Researcher: This site on an HxlR family transcriptional regulator from a Lokiarchaeota archaeon mixes positively charged side chains with exposed hydrophobic ones. How does a 72-residue minibinder satisfy both?

The target is MVQTPSQAKKRDQPQDTSQETPLHWHCVKHSNAATCDSDCSFHELLGLFSKTHALPIVRQLLLTEKLRFNELLEKVGGSPKTLTSRLRDLEQFGLITRAVFNEVPIRVEYSLTTPGKELEDLFERMAIWIRKWRTKSSQ

The starting binder is PEEEEEEEEEELREMMEELAEDIIKVLEKQGKSYEEMVEILVDFFSEILKDYSKDLIRKVVEELVREYLERQ

The predicted pose of the binder on its target:
Amino acid sequence: MVQTPSQAKKRDQPQDTSQETPLHWHCVKHSNAATCDSDCSFHELLGLFSKTHALPIVRQLLLTEKLRFNELLEKVGGSPKTLTSRLRDLEQFGLITRAVFNEVPIRVEYSLTTPGKELEDLFERMAIWIRKWRTKSSQ
Amino acid sequence: PEEEEEEEEEELREMMEELAEDIIKVLEKQGKSYEEMVEILVDFFSEILKDYSKDLIRKVVEELVREYLERQ
């Protein structure tokens, strides 16, 4: 005899997330994750995004699919040295790619990889999340 | 002055080497000569790296092209 199945709301949770447990989600959820920081790709990503110009470069390439070095320098700012280092970091991480076209003059373009383009959905979710908590407090 | 130029040269090399190699590969497939590669790269990098002297850019470009061609 079932007396109190008052927890019917617990049953609303989808179970489809059990296919693979994302290691990154656990590290984010456990803010004191000393055991994750040395081998966690999520911490590496956060480190990359904390570097000057890294996020602005990604944002510009989400807005404009292909940009040349001078266009990035104009839109993002900074020095050629810093921009070059950040582009290398983003490329090594697999978020951007560089293409060389044999034209006169030579054309070099930077663009997001498929994984890099997927960041748009993640950024949109973060924007929704922060809007929920920041906007509600203001009326 | 010689120590400052050596630091600037290394800085340029670090900035240029990976991109230069990508450009050189494309130019090599097109049959460009050493001299043609150097001029194309000097023009390209001079437009990007306006704060560096063209002479220093050329020096680094010549080294990068030579090293690439010696490898194959």
């Amino acid at each position: 005899m079932v007396q109190t199945p008052s927890q019917a709301k617990k049953r609303d949770q989808p179970q489809d997330t059990s296919q693979e447990t994302p290691l990154h989600w656990h590290c984010v959820k456990h803010s004191n994750a000393a055991t994750c920081d040395s081998d966690c790709s999520f911490h590496e990503l956060l480190g990359l995004f904390s570097k000057t110009h890294a996020l602005p470069i990604v944002r510009q390439l989400l807005l404009t699919e292909k940009l040349r070095f001078n266009e990035l320098l104009e839109k993002v700012g900074g020095s050629p040295k810093t921009l070059t280092s950040r582009l290398r970091d983003l490329e090594q991480f697999g978020l951007i790619t560089r293409a060389v076209f044999n034209e006169v003059p030579i054309r070099v373009e930077y663009s997001l990889t498929t994984p890099g383009k997927e960041l748009e959905d993640l950024f949109e979710r973060m924007a929704i999340w922060i809007r929920k908590w920041r906007t509600k407090s203001s009326q | 002055p010689e120590e400052e130029e050596e630091e600037e040269e290394e800085e340029l090399r670090e900035m240029m080497e990976e991109l230069a190699e990508d450009i050189i590969k494309v130019l090599e497939k097109q049959g460009k000569s050493y001299e043609e590669m150097v001029e194309i790269l000097v023009d390209f990098f001079s437009e990007i790296l306006k704060d560096y002297s063209k002479d220093l850019i050329r020096k680094v470009v010549e080294e990068l092209v030579r090293e690439y061609l010696e490898r194959q």

Modeller: The structures are computed, and so are the outcomes judged from their interfaces; nothing is measured. Each step makes substitutions in the parent, meaning the best binder so far.

Researcher: After I24L+V26I, does binding go down?

Modeller: Yes, predicted binding goes down. In binder helix 1, V26 rests against target V100 and N102, while I24 has no steady target contact. The variant cannot be placed reliably, and neither substitution can be blamed alone.

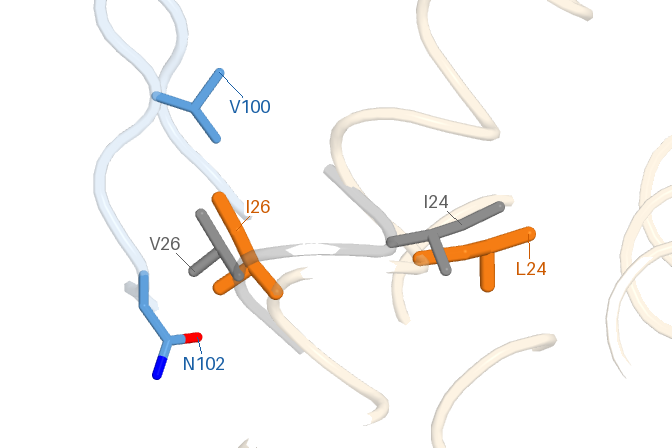
I24L+V26I near target V100 and N102, with old side chains gray, new ones orange and target residues blue. Only one of the repeated predictions is pictured each time, with dashes for its possible hydrogen bonds; the text follows the consensus of the predictions, so the two can differ.

Researcher: If E47M is the only difference from the parent, does binding stay the same?

Modeller: No, it is predicted to fall sharply. E47, in binder helix 2, only grazes target N70. Methionine removes its charge and leaves no dependable pose, but that faint contact doesn't explain so large a loss.

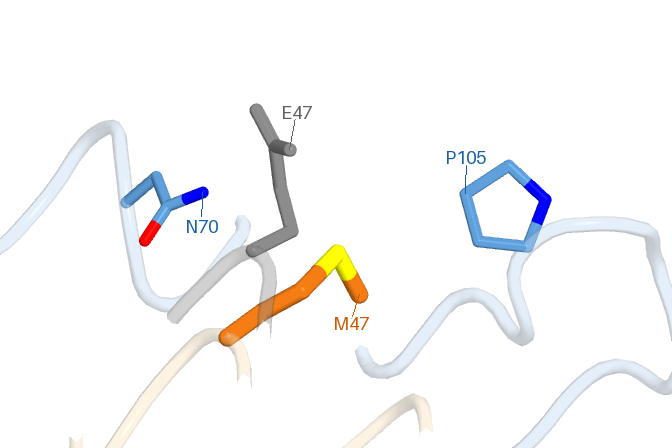
E47M with target N70 and P105.

Researcher: With E11L, is binding tightened or loosened?

Modeller: Loosened, by the look of the prediction. E11, in binder helix 1, lies against target K81 and forms a salt bridge with it. Leucine cannot pair with that charge, a plausible reason for the loss, though its own placement is uncertain.

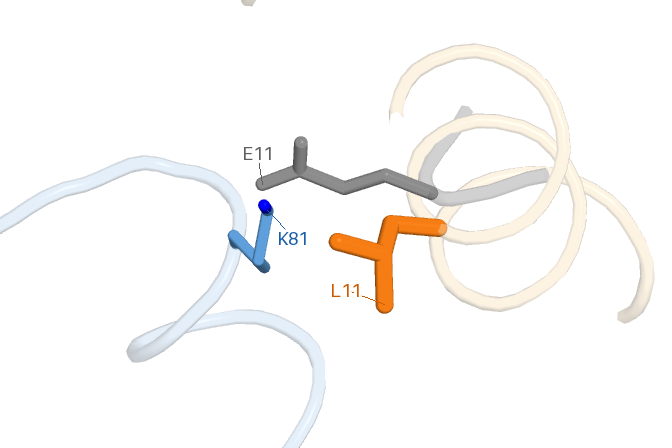
E11L with target K81.

Researcher: Is the I23L variant worse at binding than the parent?

Modeller: Yes, it is modelled as worse. I23, in binder helix 1, nestles among target V100, I106 and V108. Leucine is similarly hydrophobic but branches farther from the backbone, so shape may matter, although no trustworthy pose confirms this.

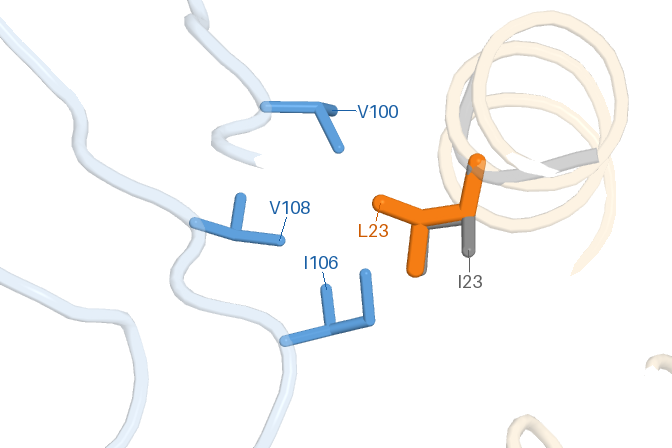
I23L laid onto the parent's pose, with target V100, I106 and V108.

Researcher: Can D22G+E47Y be regarded as beneficial?

Modeller: No, it is predicted to be very detrimental, and the binding arrangement is unresolved. Glycine removes the carboxylate through which binder D22 pairs with target R98, and may destabilize helix 1. Tyrosine adds bulk near target N70. Either could contribute.

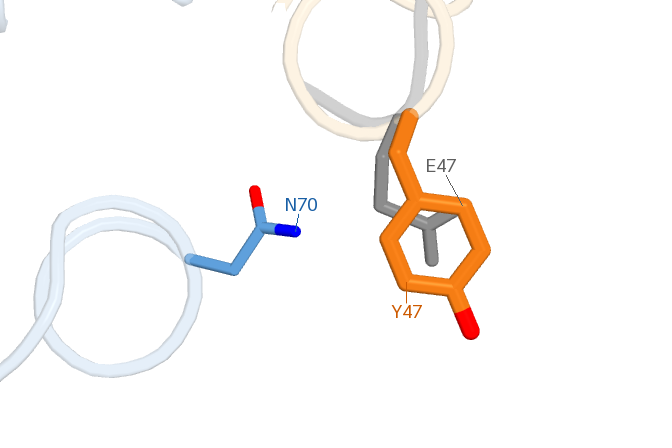
E47Y laid onto the parent's pose, with target N70.

Researcher: True or false: D22E strengthens binding.

Modeller: False; computed binding gets much weaker. Glutamate keeps the charge but adds a methylene group. The salt bridge to target R98 may depend on aspartate's shorter reach, though the variant gives no clear geometry to inspect.

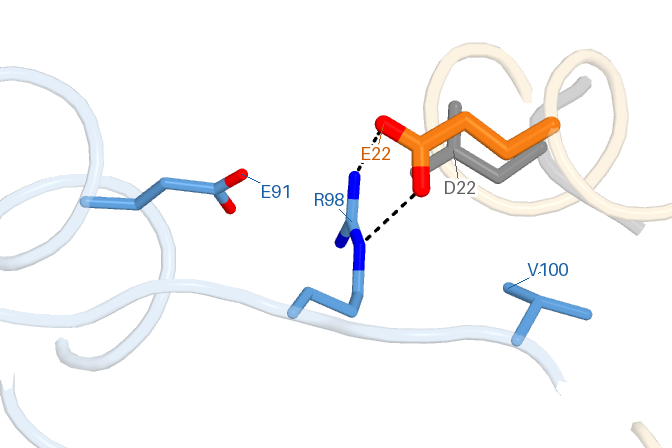
D22E with target E91, R98 and V100.

Researcher: Does binding drop after L19Y?

Modeller: Yes, it drops in the prediction. L19, in binder helix 1, sits against R98 and V108 on the target's strands. Tyrosine's ring may be too large for that space, but where it settles is unclear.

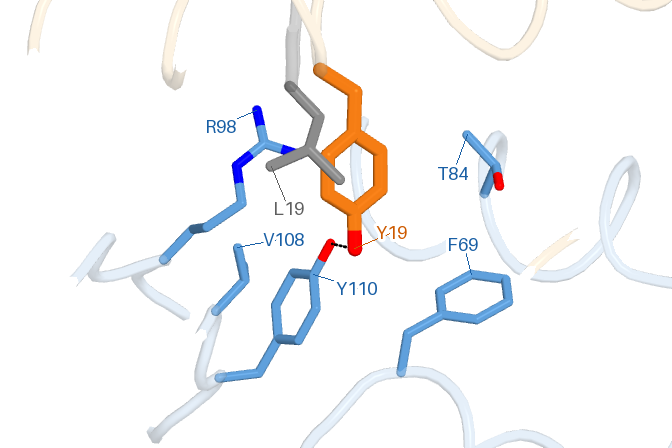
L19Y with target F69, T84, R98, V108 and Y110.

Researcher: With only E14D+V26Q changed, would binding remain the same?

Modeller: No, it is expected to decrease. In helix 1, binder E14 makes a backbone hydrogen bond with target R88, and binder V26 meets target V100 and N102. One side chain shortens while the other becomes longer and polar. No convincing pose emerges, and their effects cannot be separated.

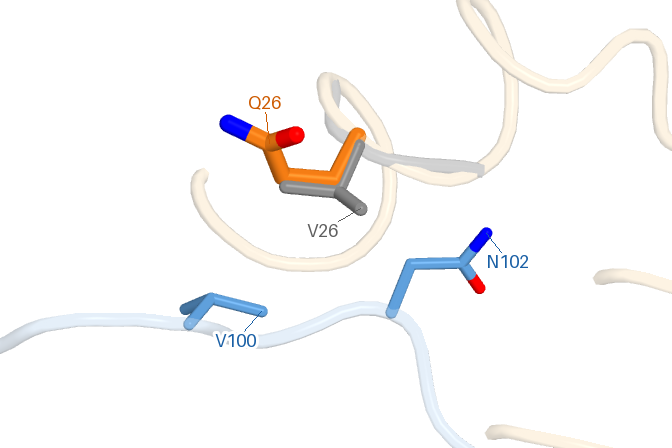
V26Q laid onto the parent's pose, with target V100 and N102.

Researcher: Does L19D+F44L tighten or loosen binding?

Modeller: It loosens modelled binding greatly, so the starting design remains the parent. Binder L19 and F44, the latter in helix 2, both lean on target V108. Putting a charge beside that hydrophobic residue could be costly, as could losing the ring, but the new contacts are undetermined.

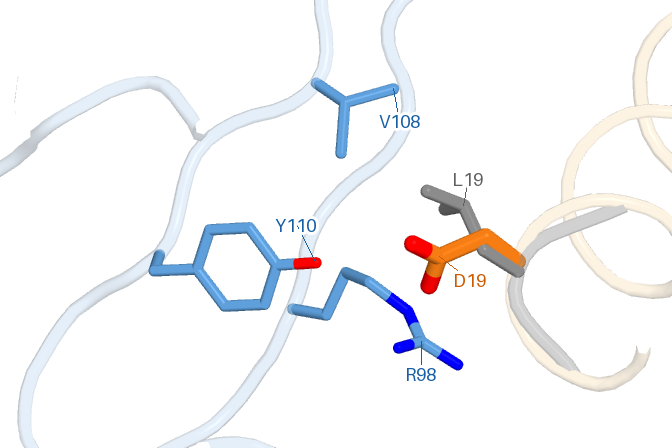
L19D laid onto the parent's pose, with target R98, V108 and Y110.

Researcher: Does the E18D variant bind worse than the parent?

Modeller: No, it is predicted to bind better, and it becomes the parent. At this helix 1 position, both acids form a salt bridge with target R88 and a backbone hydrogen bond with target R98. The unchanged contacts don't explain the gain; perhaps the shorter side chain gives up less freedom on binding.

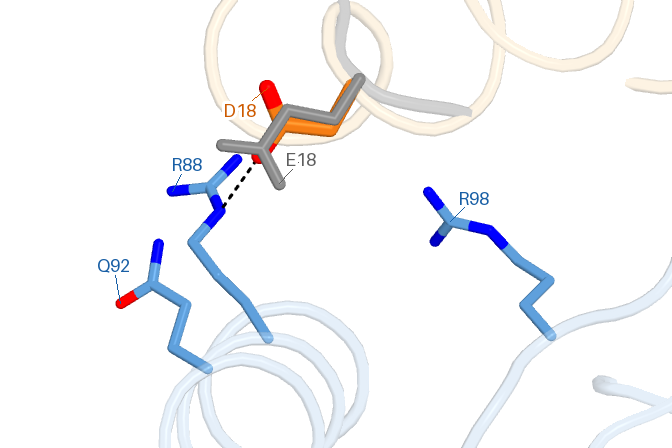
E18D with target R88, Q92 and R98.

Researcher: Does Y68F count as beneficial for engaging the target?

Modeller: No, it is computed to be inconsequential and is not kept. Neither ring, in binder helix 3, touches the target steadily. Elsewhere, binder I40 loses contact with target I106, and binder D22 is no longer near the like charge of target E91.

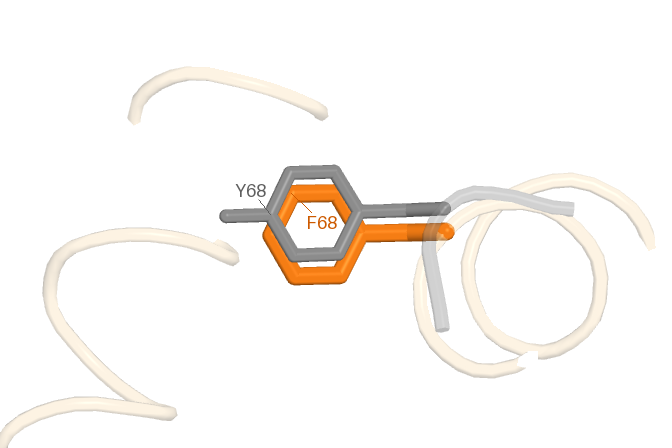
Y68F, with no target residue close enough to be drawn.

Researcher: True or false: M15Q improves binding.

Modeller: False; predicted binding gets far weaker. M15, in binder helix 1, packs against K81 and T84 on a target helix, whereas glutamine hardly reaches either. The two are similar in size, which suggests that methionine's nonpolar character is what suits this surface.

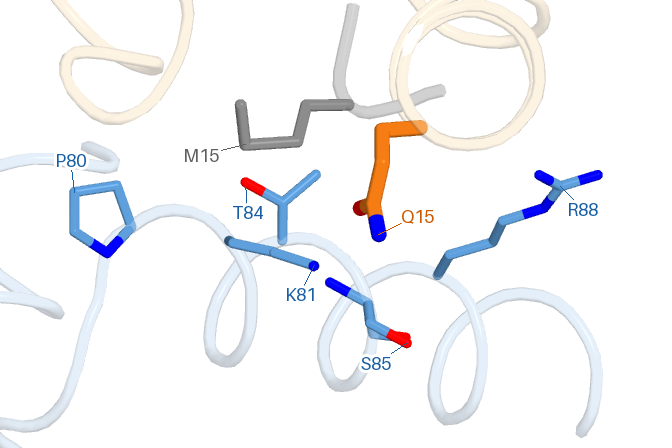
M15Q with target P80, K81, T84, S85 and R88.

Researcher: After I48M, does binding decline?

Modeller: No, predicted binding rises instead, and I48M joins E18D in the parent. In binder helix 2, isoleucine touches target F69 and N70, while methionine touches only F69, perhaps fitting its flexible chain better to the ring. Binder D22 also ceases to sit near target E91, but that happens with Y68F too, without a gain.

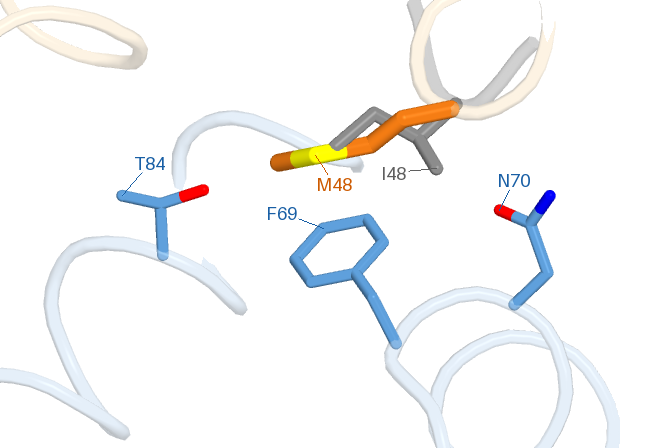
I48M with target F69, N70 and T84.

Researcher: If E14D+L19P is the only change, does binding hold level?

Modeller: No, computed binding increases, and both substitutions carry forward. Binder D14 keeps the backbone hydrogen bond with target R88 and adds a salt bridge to it. Binder P19 stays against target R98 but loses leucine's contact with target V108. Proline usually strains a helix, so the new bridge is a tempting explanation, yet neither substitution appears alone, and E14D also belongs to an earlier losing pair.

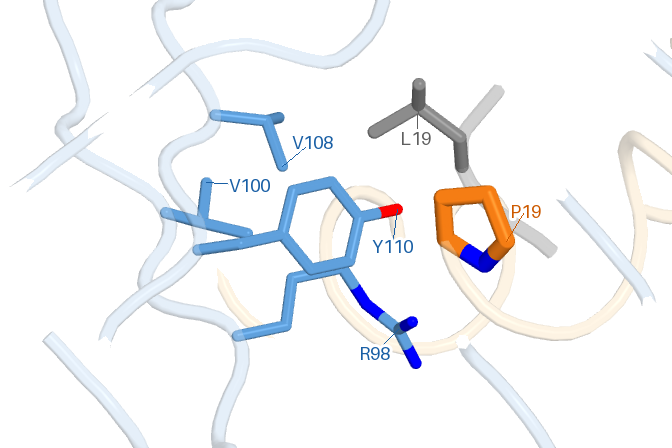
L19P with target R98, V100, V108 and Y110.

Researcher: With D22Y, is binding tighter or looser?

Modeller: Much looser, going by the prediction, with no credible placement. A bulky, neutral tyrosine cannot replace the salt bridge to target R98. Together with D22E, this suggests that both charge and length matter here.

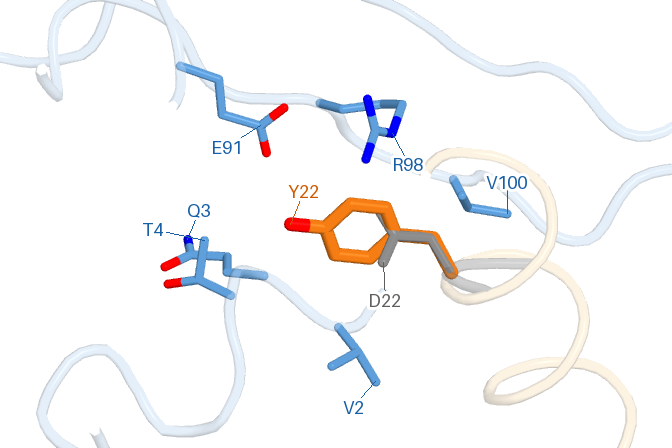
D22Y laid onto the parent's pose, with target residues including E91, R98 and V100.

Researcher: Is E47D worse for binding than the parent?

Modeller: No, it is modelled as equivalent, and the parent stays. Binder E47 now makes a backbone hydrogen bond with target N70, and aspartate preserves both that bond and the charge. Length seems unimportant between these acids.

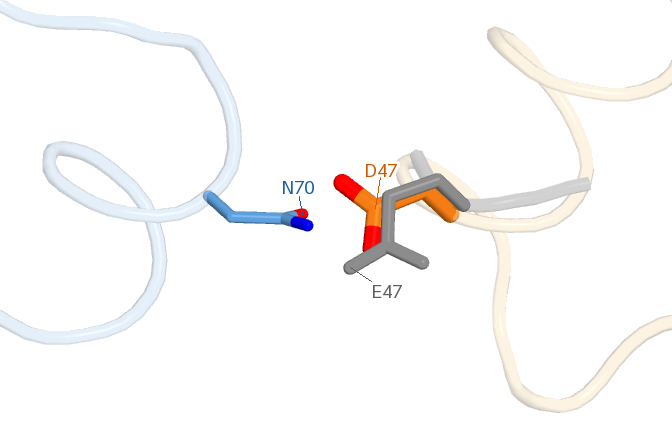
E47D with target N70.

Researcher: Is D22Y+I23T beneficial for binding?

Modeller: No, it is predicted to be strongly detrimental, and the pose is uncertain. The binder loses the acid facing target R98 and gains a hydroxyl where it meets target V100, I106 and V108. D22Y alone already causes a large loss, so threonine's share is unknown.

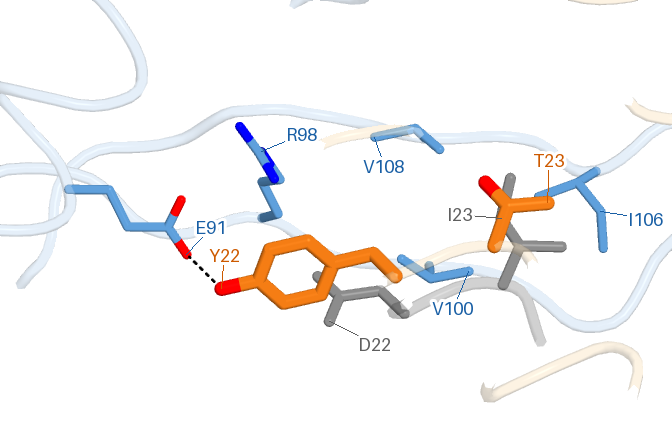
D22Y+I23T with target E91, R98, V100, I106 and V108.

Researcher: True or false: I23V strengthens binding.

Modeller: False; expected binding is essentially unchanged, and isoleucine stays. The smaller valine still meets target V100 and I106 but no longer reaches target V108. Binder I40 gains contact with target I106, which may compensate.

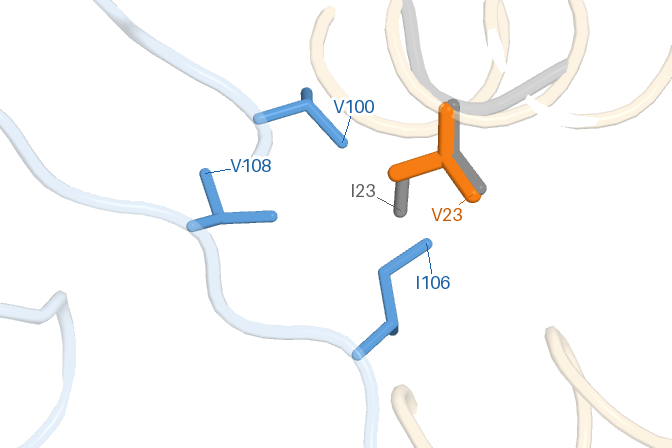
I23V with target V100, I106 and V108.

Researcher: Which design is best overall?

Modeller: The one carrying E14D+E18D+L19P+I48M, which is predicted to bind far better than the start and has a confidently modelled interface.

Its sequence is PEEEEEEEEEELRDMMEDPAEDIIKVLEKQGKSYEEMVEILVDFFSEMLKDYSKDLIRKVVEELVREYLERQ

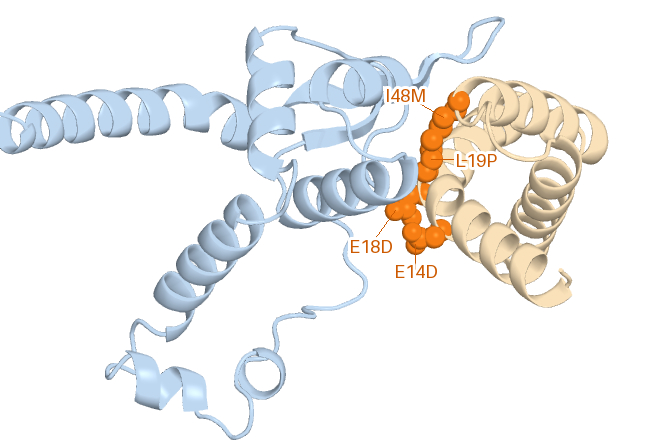
The final complex, with the target pale blue, the binder pale orange and side chains that differ from the start as orange spheres.

Researcher: What does this target want from a binder?

Modeller: The predictions favor acids along helix 1 facing the target's arginines: binder D14 and D18 at target R88, and binder D22 at target R98. Aspartate beats glutamate at binder positions 18 and 22, while D14 is supported only together with P19.

They also favor well-fitted nonpolar side chains: binder M15 against target P80, K81 and T84, binder M48 against target F69, and isoleucine or valine at binder position 23 against target V100 and I106. Binder V26 covers target V100, binder F44 meets target V108, and binder Q30 hydrogen-bonds to target N102, though no step isolates their contributions. Glutamate is preferred to leucine at binder position 11, beside target K81, and either acid serves at binder position 47, beside target N70.

On the binder, the predictions argue against glutamine at 15, tyrosine at 19, leucine at 23, methionine at 47, and lengthening or removing the acid at 22.